Biochemist: Which surface of the target, a Salmonella cytoplasmic protein, does this 72-residue minibinder cover?

The target sequence is: MEEVNSEFTIVVESDLDKYELIDFLSQGIPDIIKVNSLYLRYENTMITIERNYDWNPKLINVNDGWLYYKYELTVFSMENTSYEYQYELANKIMNALREAGYLAESIW

The starting binder is: MELTKREKLEERKNKYMSPEKRELMKEFKKILMKIGDKITPEQNAKLMVIVEKYDDNDITPAEFKARIAEVL

This is the structural model for those sequences.
């Protein structure tokens, strides 16, 4: 079995609200589609955005400050995908976020 | 020995959403991926409310499952 993980998380610190972040991702990354207000889709992979109830902007720059970022993107694949596929998708998301000036970390 | 980032993330998630709760949400997401194009606007609006209540811990996993089944 070469599947490492069926999902990964990207944590994001951004002043966008949830719906603005959804629009940003769908508009800024090719082939990511907004599916109603429920989730984003990339091929057979679902991306959901959840609030981090531990969000604390005073702690975003401390050790492990990513634990306090405002949003969690849960990236979940419906089928077996390679690590390389997931890594490339993660990079697309991370590049878009960081180019916009948002702090972001991928958690595997 | 310090926890990995993945372990730290799981510990944080468990504060607000039990493994049972997360697994049920994952099952629901699998259903959405299969039938999302077939969900009517009325069904979508009802599902949004149910999901938000579940995320906010306002309904139990059993209530979540039952209410989703009523919509679909």
């Amino acid at each position: 079995m070469e599947e490492v993980n069926s999902e990964f998380t990207i944590v994001v610190e951004s002043d966008l609200d949830k719906y603005e972040l959804i629009d940003f991702l769908s508009q800024g990354i090719p082939d990511i589609i907004k599916v109603n207000s429920l989730y984003l889709r990339y091929e057979n992979t679902m991306i959901t955005i959840e609030r981090n109830y531990d969000w604390n902007p005073k702690l975003i720059n401390v050790n492990d400050g990513w634990l306090y970022y405002k949003y969690e993107l849960t990236v979940f694949s419906m089928e077996n995908t390679s690590y390389e596929y997931q890594y490339e998708l993660a990079n697309k998301i991370m590049n878009a976020l960081r180019e916009a000036g948002y702090l972001a970390e991928s958690i595997w | 020995m310090e926890l990995t980032k993945r372990e730290k993330l799981e510990e944080r998630k468990n504060k607000y959403m039990s493994p049972e709760k997360r697994e049920l949400m994952k099952e629901f997401k699998k259903i959405l991926m299969k039938i999302g194009d077939k969900i009517t606007p009325e069904q979508n609006a009802k599902l949004m409310v149910i999901v938000e209540k579940y995320d906010d811990n306002d309904i139990t996993p059993a209530e979540f499952k039952a209410r989703i089944a009523e919509v679909l």

Structural biologist: Its three helices cover a set of strands and neighboring loops. Helix 1 lies by the target's Trp66 and Asp54, helix 2 crosses Tyr39, Met46 and Met78, and helix 3 reaches Leu38 and Tyr53. All structures and binding changes here are computed, not measured in a lab.

Biochemist: The first round mutates the binder with Lys5Pro, Tyr16His and Asn44Glu. Is affinity enhanced?

Structural biologist: Yes, predicted affinity is enhanced, and this becomes the incumbent, the design that further mutations build on. Glu44 gives up packing on the target's Leu38 but hydrogen-bonds to the backbone and side chain of Ser37. Pro5 keeps only the contact with target Trp66, while His16 still meets target Tyr53 and Asp54. No single mutation can take the credit.

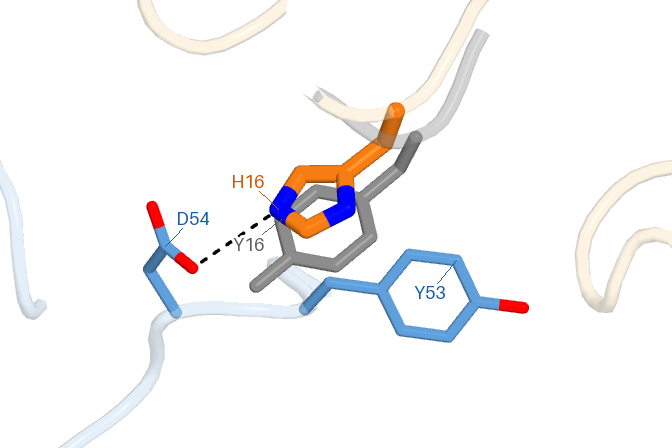
Tyr16His beside target Tyr53 and Asp54, with the old side chain gray, the new one orange and target residues blue. Here and below, any dashes link polar atoms that lie close in one sampled model; the text counts only contacts that most of the models share.

Biochemist: With His16Tyr, Leu47Ala and Asp56Lys, is the binder tighter or looser?

Structural biologist: Much looser, by prediction. Tyr16 regains packing on target Asp54, but Ala47 hardly reaches target Leu38, and Lys56 loses the aspartate's hydrogen bonds to target Tyr53. Those helix 3 losses may outweigh the gain.

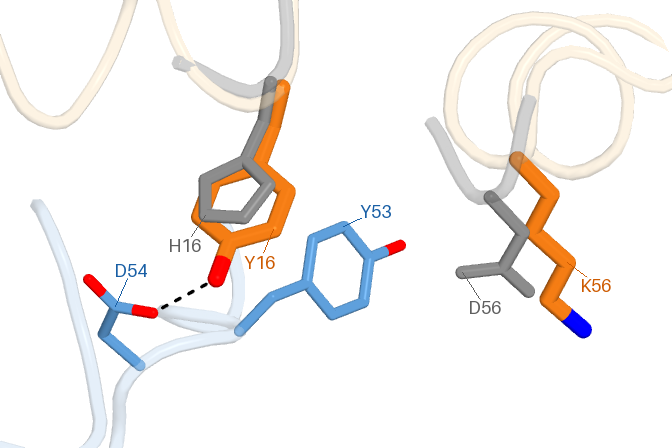
His16Tyr and Asp56Lys with target Tyr53 and Asp54.

Biochemist: Does Glu52Gln make the binder stickier?

Structural biologist: Yes, it is modelled as stickier, and it carries forward. Glu52 hydrogen-bonds to target Tyr19, whereas Gln52 only grazes target Tyr53. Elsewhere, binder Lys13 gains a hydrogen bond and His16 loses one. Shedding a negative charge may suit this acidic target, but the contacts offer no clear explanation.

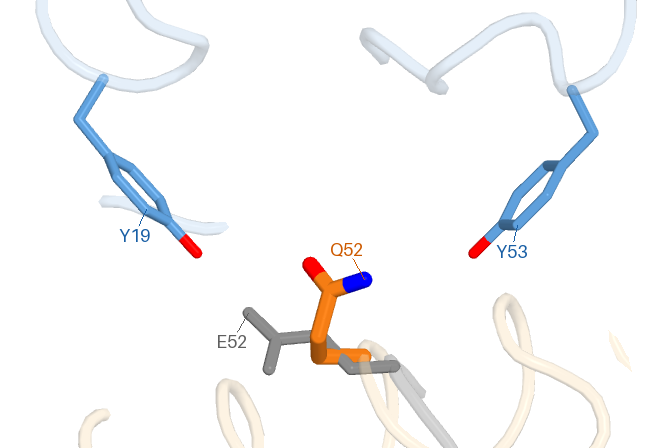
Glu52Gln with target Tyr19 and Tyr53.

Biochemist: Does the Asp56Leu variant bind more or less avidly than the incumbent?

Structural biologist: Less avidly, the prediction says. Leucine rests against target Tyr53 and makes a backbone hydrogen bond to it, but cannot reproduce the aspartate's side-chain bond. That polar link seems worth more than the added packing.

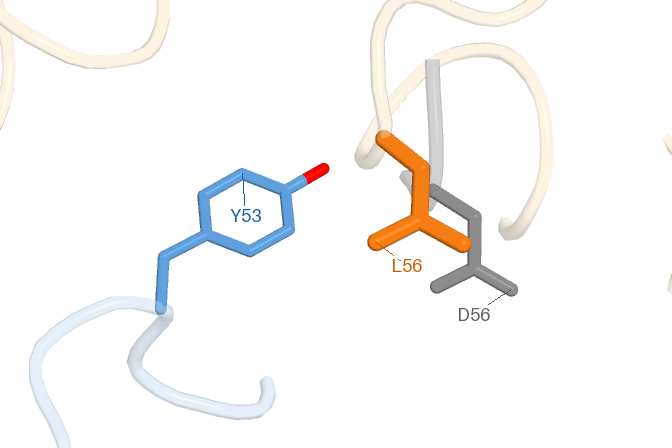
Asp56Leu next to target Tyr53.

Biochemist: Do Lys26Tyr and Lys29Thr leave binding intact?

Structural biologist: No, computed binding is badly impaired. The lysines form salt bridges with target Glu7 and Glu50, and both bridges vanish. Tyr26 still leans on target Phe76, while the short Thr29 leaves target Thr48 and hydrogen-bonds to Tyr39. Lost charge pairing or reach could be responsible, but the two mutations are not separated.

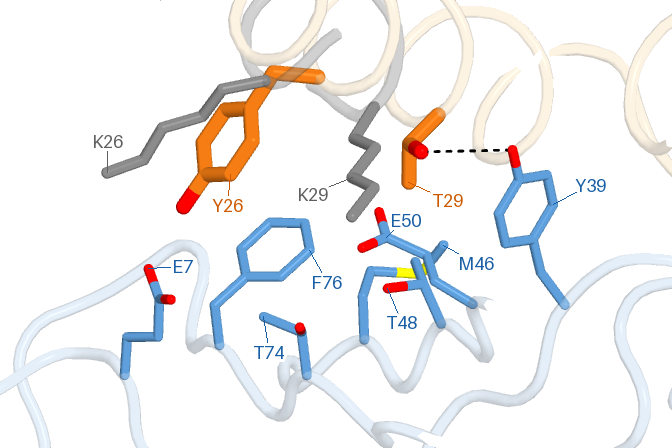
Lys29Thr and Lys26Tyr among target residues including Glu7, Tyr39, Thr48, Glu50 and Phe76.

Biochemist: Does His16Val enhance affinity?

Structural biologist: No, expected affinity is greatly diminished. The histidine ring lies against target Tyr53, while valine merely brushes Asp54. Binder Arg12 also loses packing on target Asn52 and Glu72. A short, branched side chain probably cannot span a gap that histidine and tyrosine both bridge.

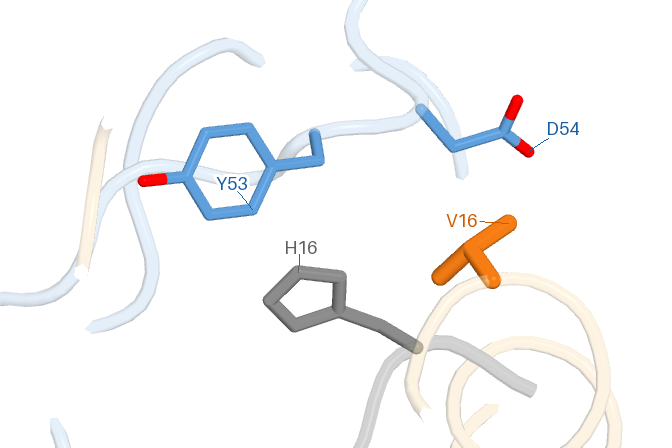
His16Val near target Tyr53 and Asp54.

Biochemist: Is the variant with Met33Glu and Gln52Met tighter or looser?

Structural biologist: It is predicted to be far looser. Met33 nestles among the target's Tyr39, Arg41, Asn44, Thr45, Met46 and Met78, and glutamate retains only Met78. Met52 picks up packing on target Tyr19. I suspect the cost of putting a charge into a largely nonpolar pocket, though this round does not isolate it.

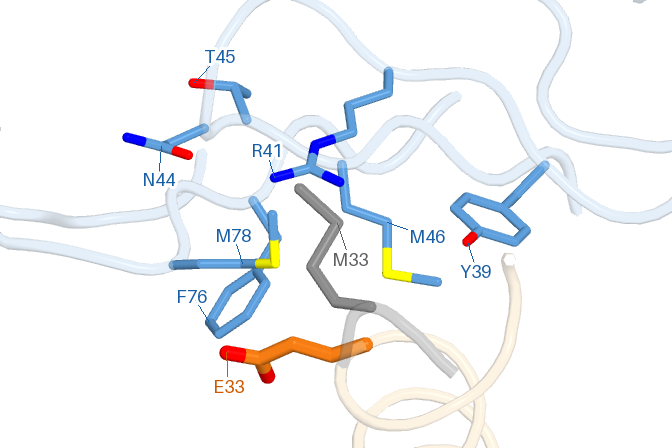
Met33Glu with target residues including Tyr39, Arg41, Met46 and Met78.

Biochemist: Does Met48Leu make it stickier?

Structural biologist: No, about equally sticky in the model, so Met48 stays. Leucine keeps the contacts with target Ser37 and Leu38 and drops the one with Tyr19, which suggests that either hydrophobic side chain serves.

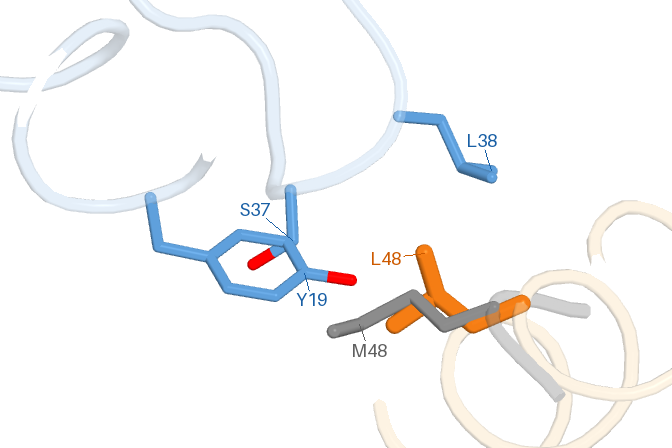
Met48Leu beside target Tyr19, Ser37 and Leu38.

Biochemist: With Asp37Leu, Glu44Arg and Asp56His, does it bind more or less avidly?

Structural biologist: Far less avidly, as computed. Leu37 settles against target Val35, but Arg44 trades the hydrogen bonds with target Ser37 for one to the Asn36 backbone, and His56 loses the bond to target Tyr53. Binder Leu32 and Leu47 also come away from target Leu38. Any of these losses could contribute.

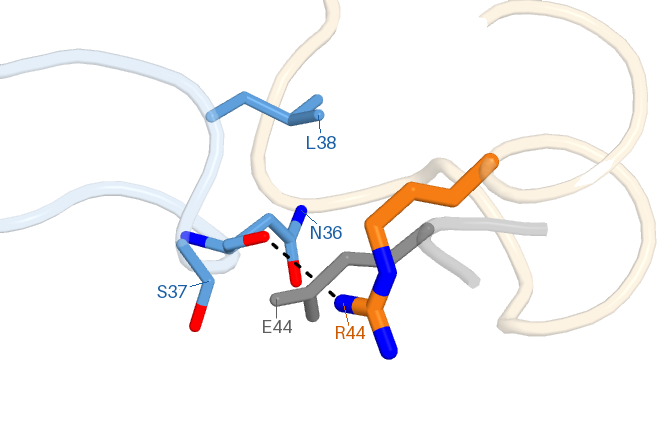
Glu44Arg with target Asn36, Ser37 and Leu38.

Biochemist: Does Gly36Asp leave binding intact?

Structural biologist: No, it impairs predicted binding. This loop glycine makes a backbone hydrogen bond to target Asn36. Aspartate loses that bond, though it gains one to target Tyr39 and a salt bridge with Arg41. Glycine may permit a backbone shape that matters more than the new contacts.

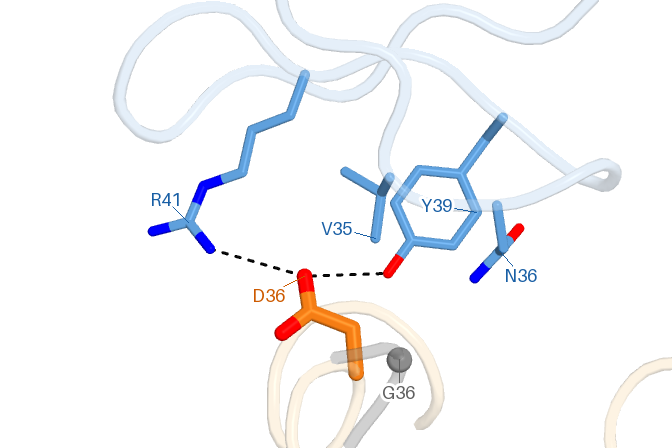
Gly36Asp among target Val35, Asn36, Tyr39 and Arg41.

Biochemist: Do Lys29Leu and Met33Trp enhance affinity over the incumbent?

Structural biologist: Yes, modelled affinity is enhanced, and both are kept. Leu29 gives up the salt bridge with target Glu50 and lies across Met46, Thr48 and Phe76. Trp33 touches the same pocket residues as methionine, and its broad ring plausibly fills the space better, although the gain belongs to the pair.

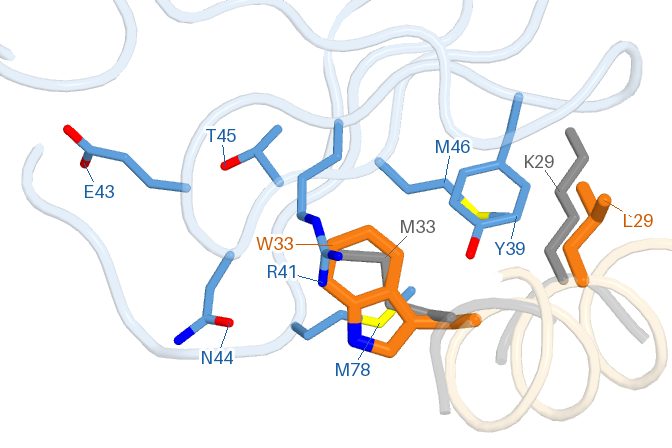
Met33Trp and Lys29Leu with target residues including Tyr39, Arg41, Met46 and Met78.

Biochemist: Do Met1His, Leu29Lys and Asp55Gln give a tighter or a looser binder?

Structural biologist: Neither; predicted affinity roughly matches the incumbent, which stays. Position 1 has no lasting target contact either way, Gln55 removes a negative charge near target Glu50, and Lys29 restores its salt bridge to that glutamate. Position 29 apparently accepts lysine or leucine, hinting that Trp33 drives the previous round's gain.

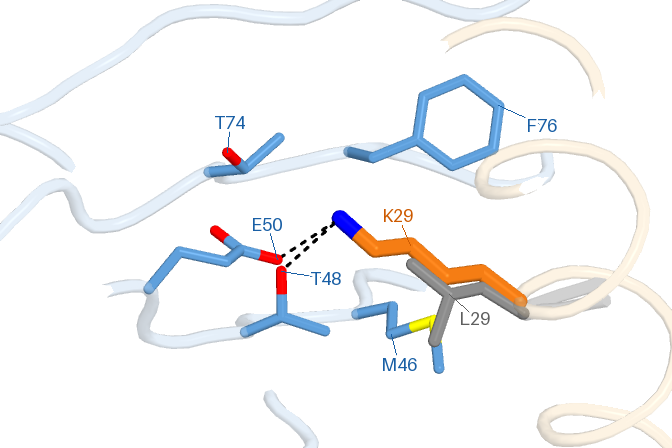
Leu29Lys with target Met46, Thr48, Glu50, Thr74 and Phe76.

Biochemist: Does Glu44Phe make the binder stickier?

Structural biologist: No, it is expected to be much less sticky. Phenylalanine contacts target Asn36 and Leu38, but its ring cannot make the glutamate's hydrogen bonds to Ser37. Binder Leu32 also loses its packing on target Leu38 and its backbone bond to Tyr39. The Ser37 bonds look like an anchor, consistent with their loss in the Arg44 variant.

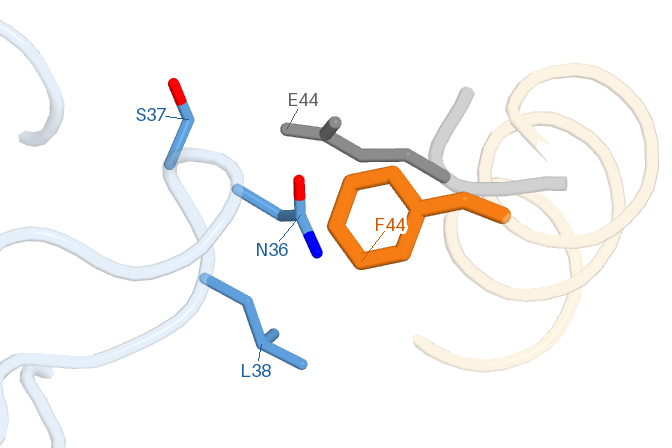
Glu44Phe beside target Asn36, Ser37 and Leu38.

Biochemist: Does the Trp33Val variant bind more or less avidly?

Structural biologist: Much less avidly, by prediction. Valine still touches target Tyr39, Met46 and Met78, but falls short of Arg41, Asn44 and Thr45. Being hydrophobic seems insufficient without the reach of methionine or tryptophan.

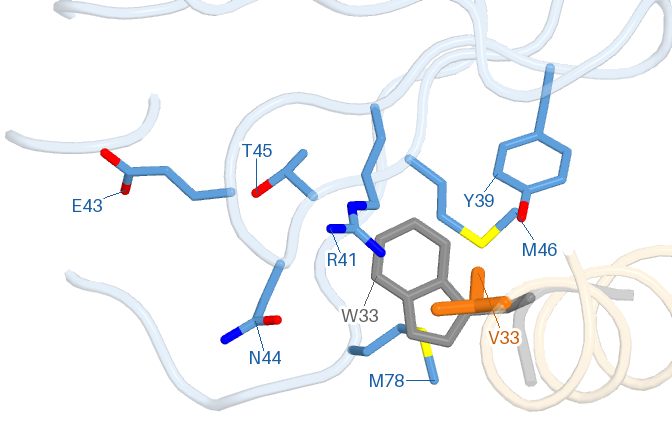
Trp33Val with target residues including Tyr39, Arg41, Asn44, Thr45, Met46 and Met78.

Biochemist: Does Leu32Val leave binding intact?

Structural biologist: No, modelled binding is impaired. Valine still sits against target Leu38 and Tyr39, but the backbone hydrogen bond to Tyr39 goes, as does the one between binder Gly36 and target Asn36. Valine branches close to the backbone and suits helices less well, so it may disturb this end of helix 2.

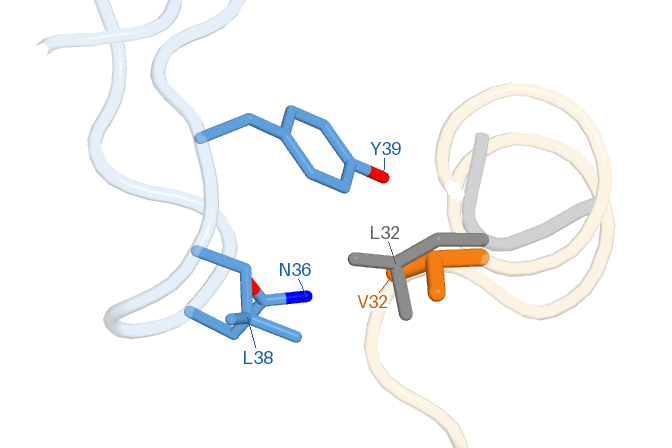
Leu32Val near target Asn36, Leu38 and Tyr39.

Biochemist: Do Lys13Arg, Trp33Val and Met48Gln together enhance affinity?

Structural biologist: No, computed affinity is sharply diminished. Where Lys13 only skims the target, Arg13 forms salt bridges with its Glu7 and Glu72 and hydrogen bonds with Thr9 and Thr74. Gln48 adds a bond to the target's Ser37 backbone. But Val33 keeps only target Met46 and Met78, and binder Gln52 and Asp56 lose their bonds to target Tyr53. The new polar contacts apparently cannot offset an underfilled pocket.

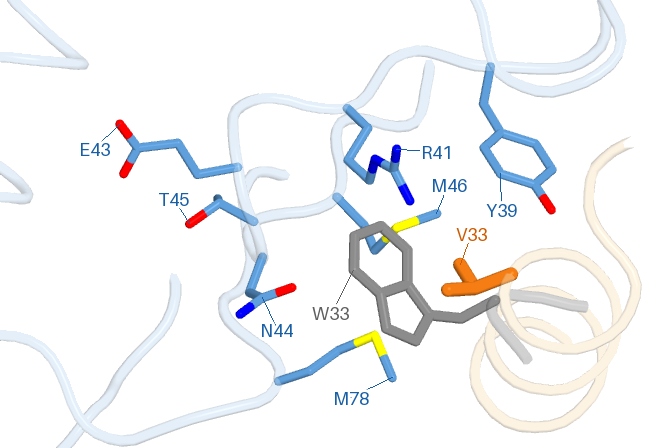
Trp33Val amid target residues including Tyr39, Arg41, Met46 and Met78.

Biochemist: With Ile39Lys and Asp55Met, is it tighter or looser?

Structural biologist: Looser, in the prediction. Lys39 loses the isoleucine's faint contact with target Asn36, while Met55 removes the like charge near target Glu50 and gains a backbone bond to Tyr53. Binder Leu32, however, loses its packing on target Leu38 and its bond to Tyr39. The loop mutation may unsettle that region, but neither change is tested alone.

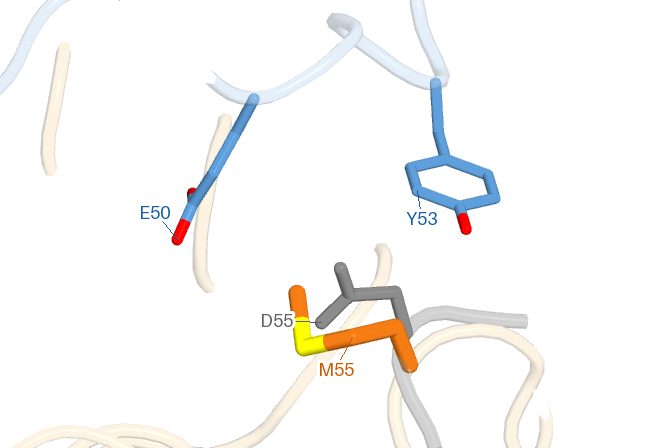
Asp55Met with target Glu50 and Tyr53.

Biochemist: Which design comes out best overall?

Structural biologist: The one carrying Lys5Pro, Tyr16His, Lys29Leu, Met33Trp, Asn44Glu and Glu52Gln. It is predicted to bind far better than the starting design, with a confidently modelled interface.

Its sequence is: MELTPREKLEERKNKHMSPEKRELMKEFLKILWKIGDKITPEQEAKLMVIVQKYDDNDITPAEFKARIAEVL

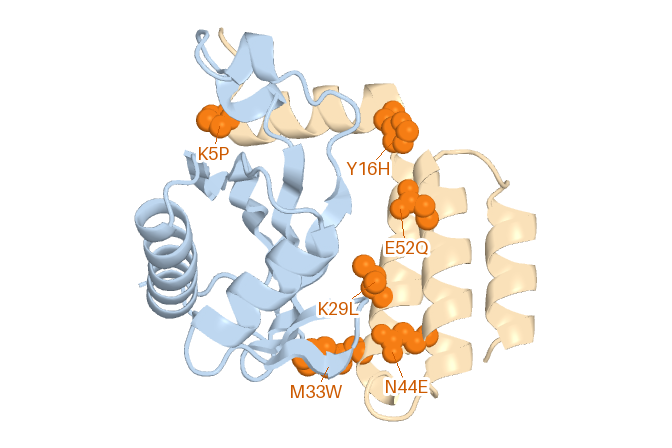
The whole final complex, with the target pale blue, the binder pale orange and side chains that differ from the start as orange spheres.

Biochemist: So what does this target want from a binder?

Structural biologist: The predictions favor a large hydrophobic side chain at binder position 33, with tryptophan in the best design, filling the pocket around target Tyr39, Met46 and Met78. Nearby, they favor binder Leu32 and Gly36 for their backbone hydrogen bonds, and Glu44 for bonding to target Ser37. Target Tyr53 is best met by a ring at binder position 16 and a hydrogen-bonding aspartate at 56, while 52 does better as glutamine than glutamate. Binder Lys8, Leu9 and Arg12 also line the interface, though no round tests them.

There appears to be some freedom at binder position 29, lysine or leucine, and at 48, methionine or leucine. The predictions disfavor valine at 16, 32 or 33, phenylalanine at 44, and probably a negative charge at 33. They also argue against adding salt bridges at the expense of pocket filling or backbone hydrogen bonds.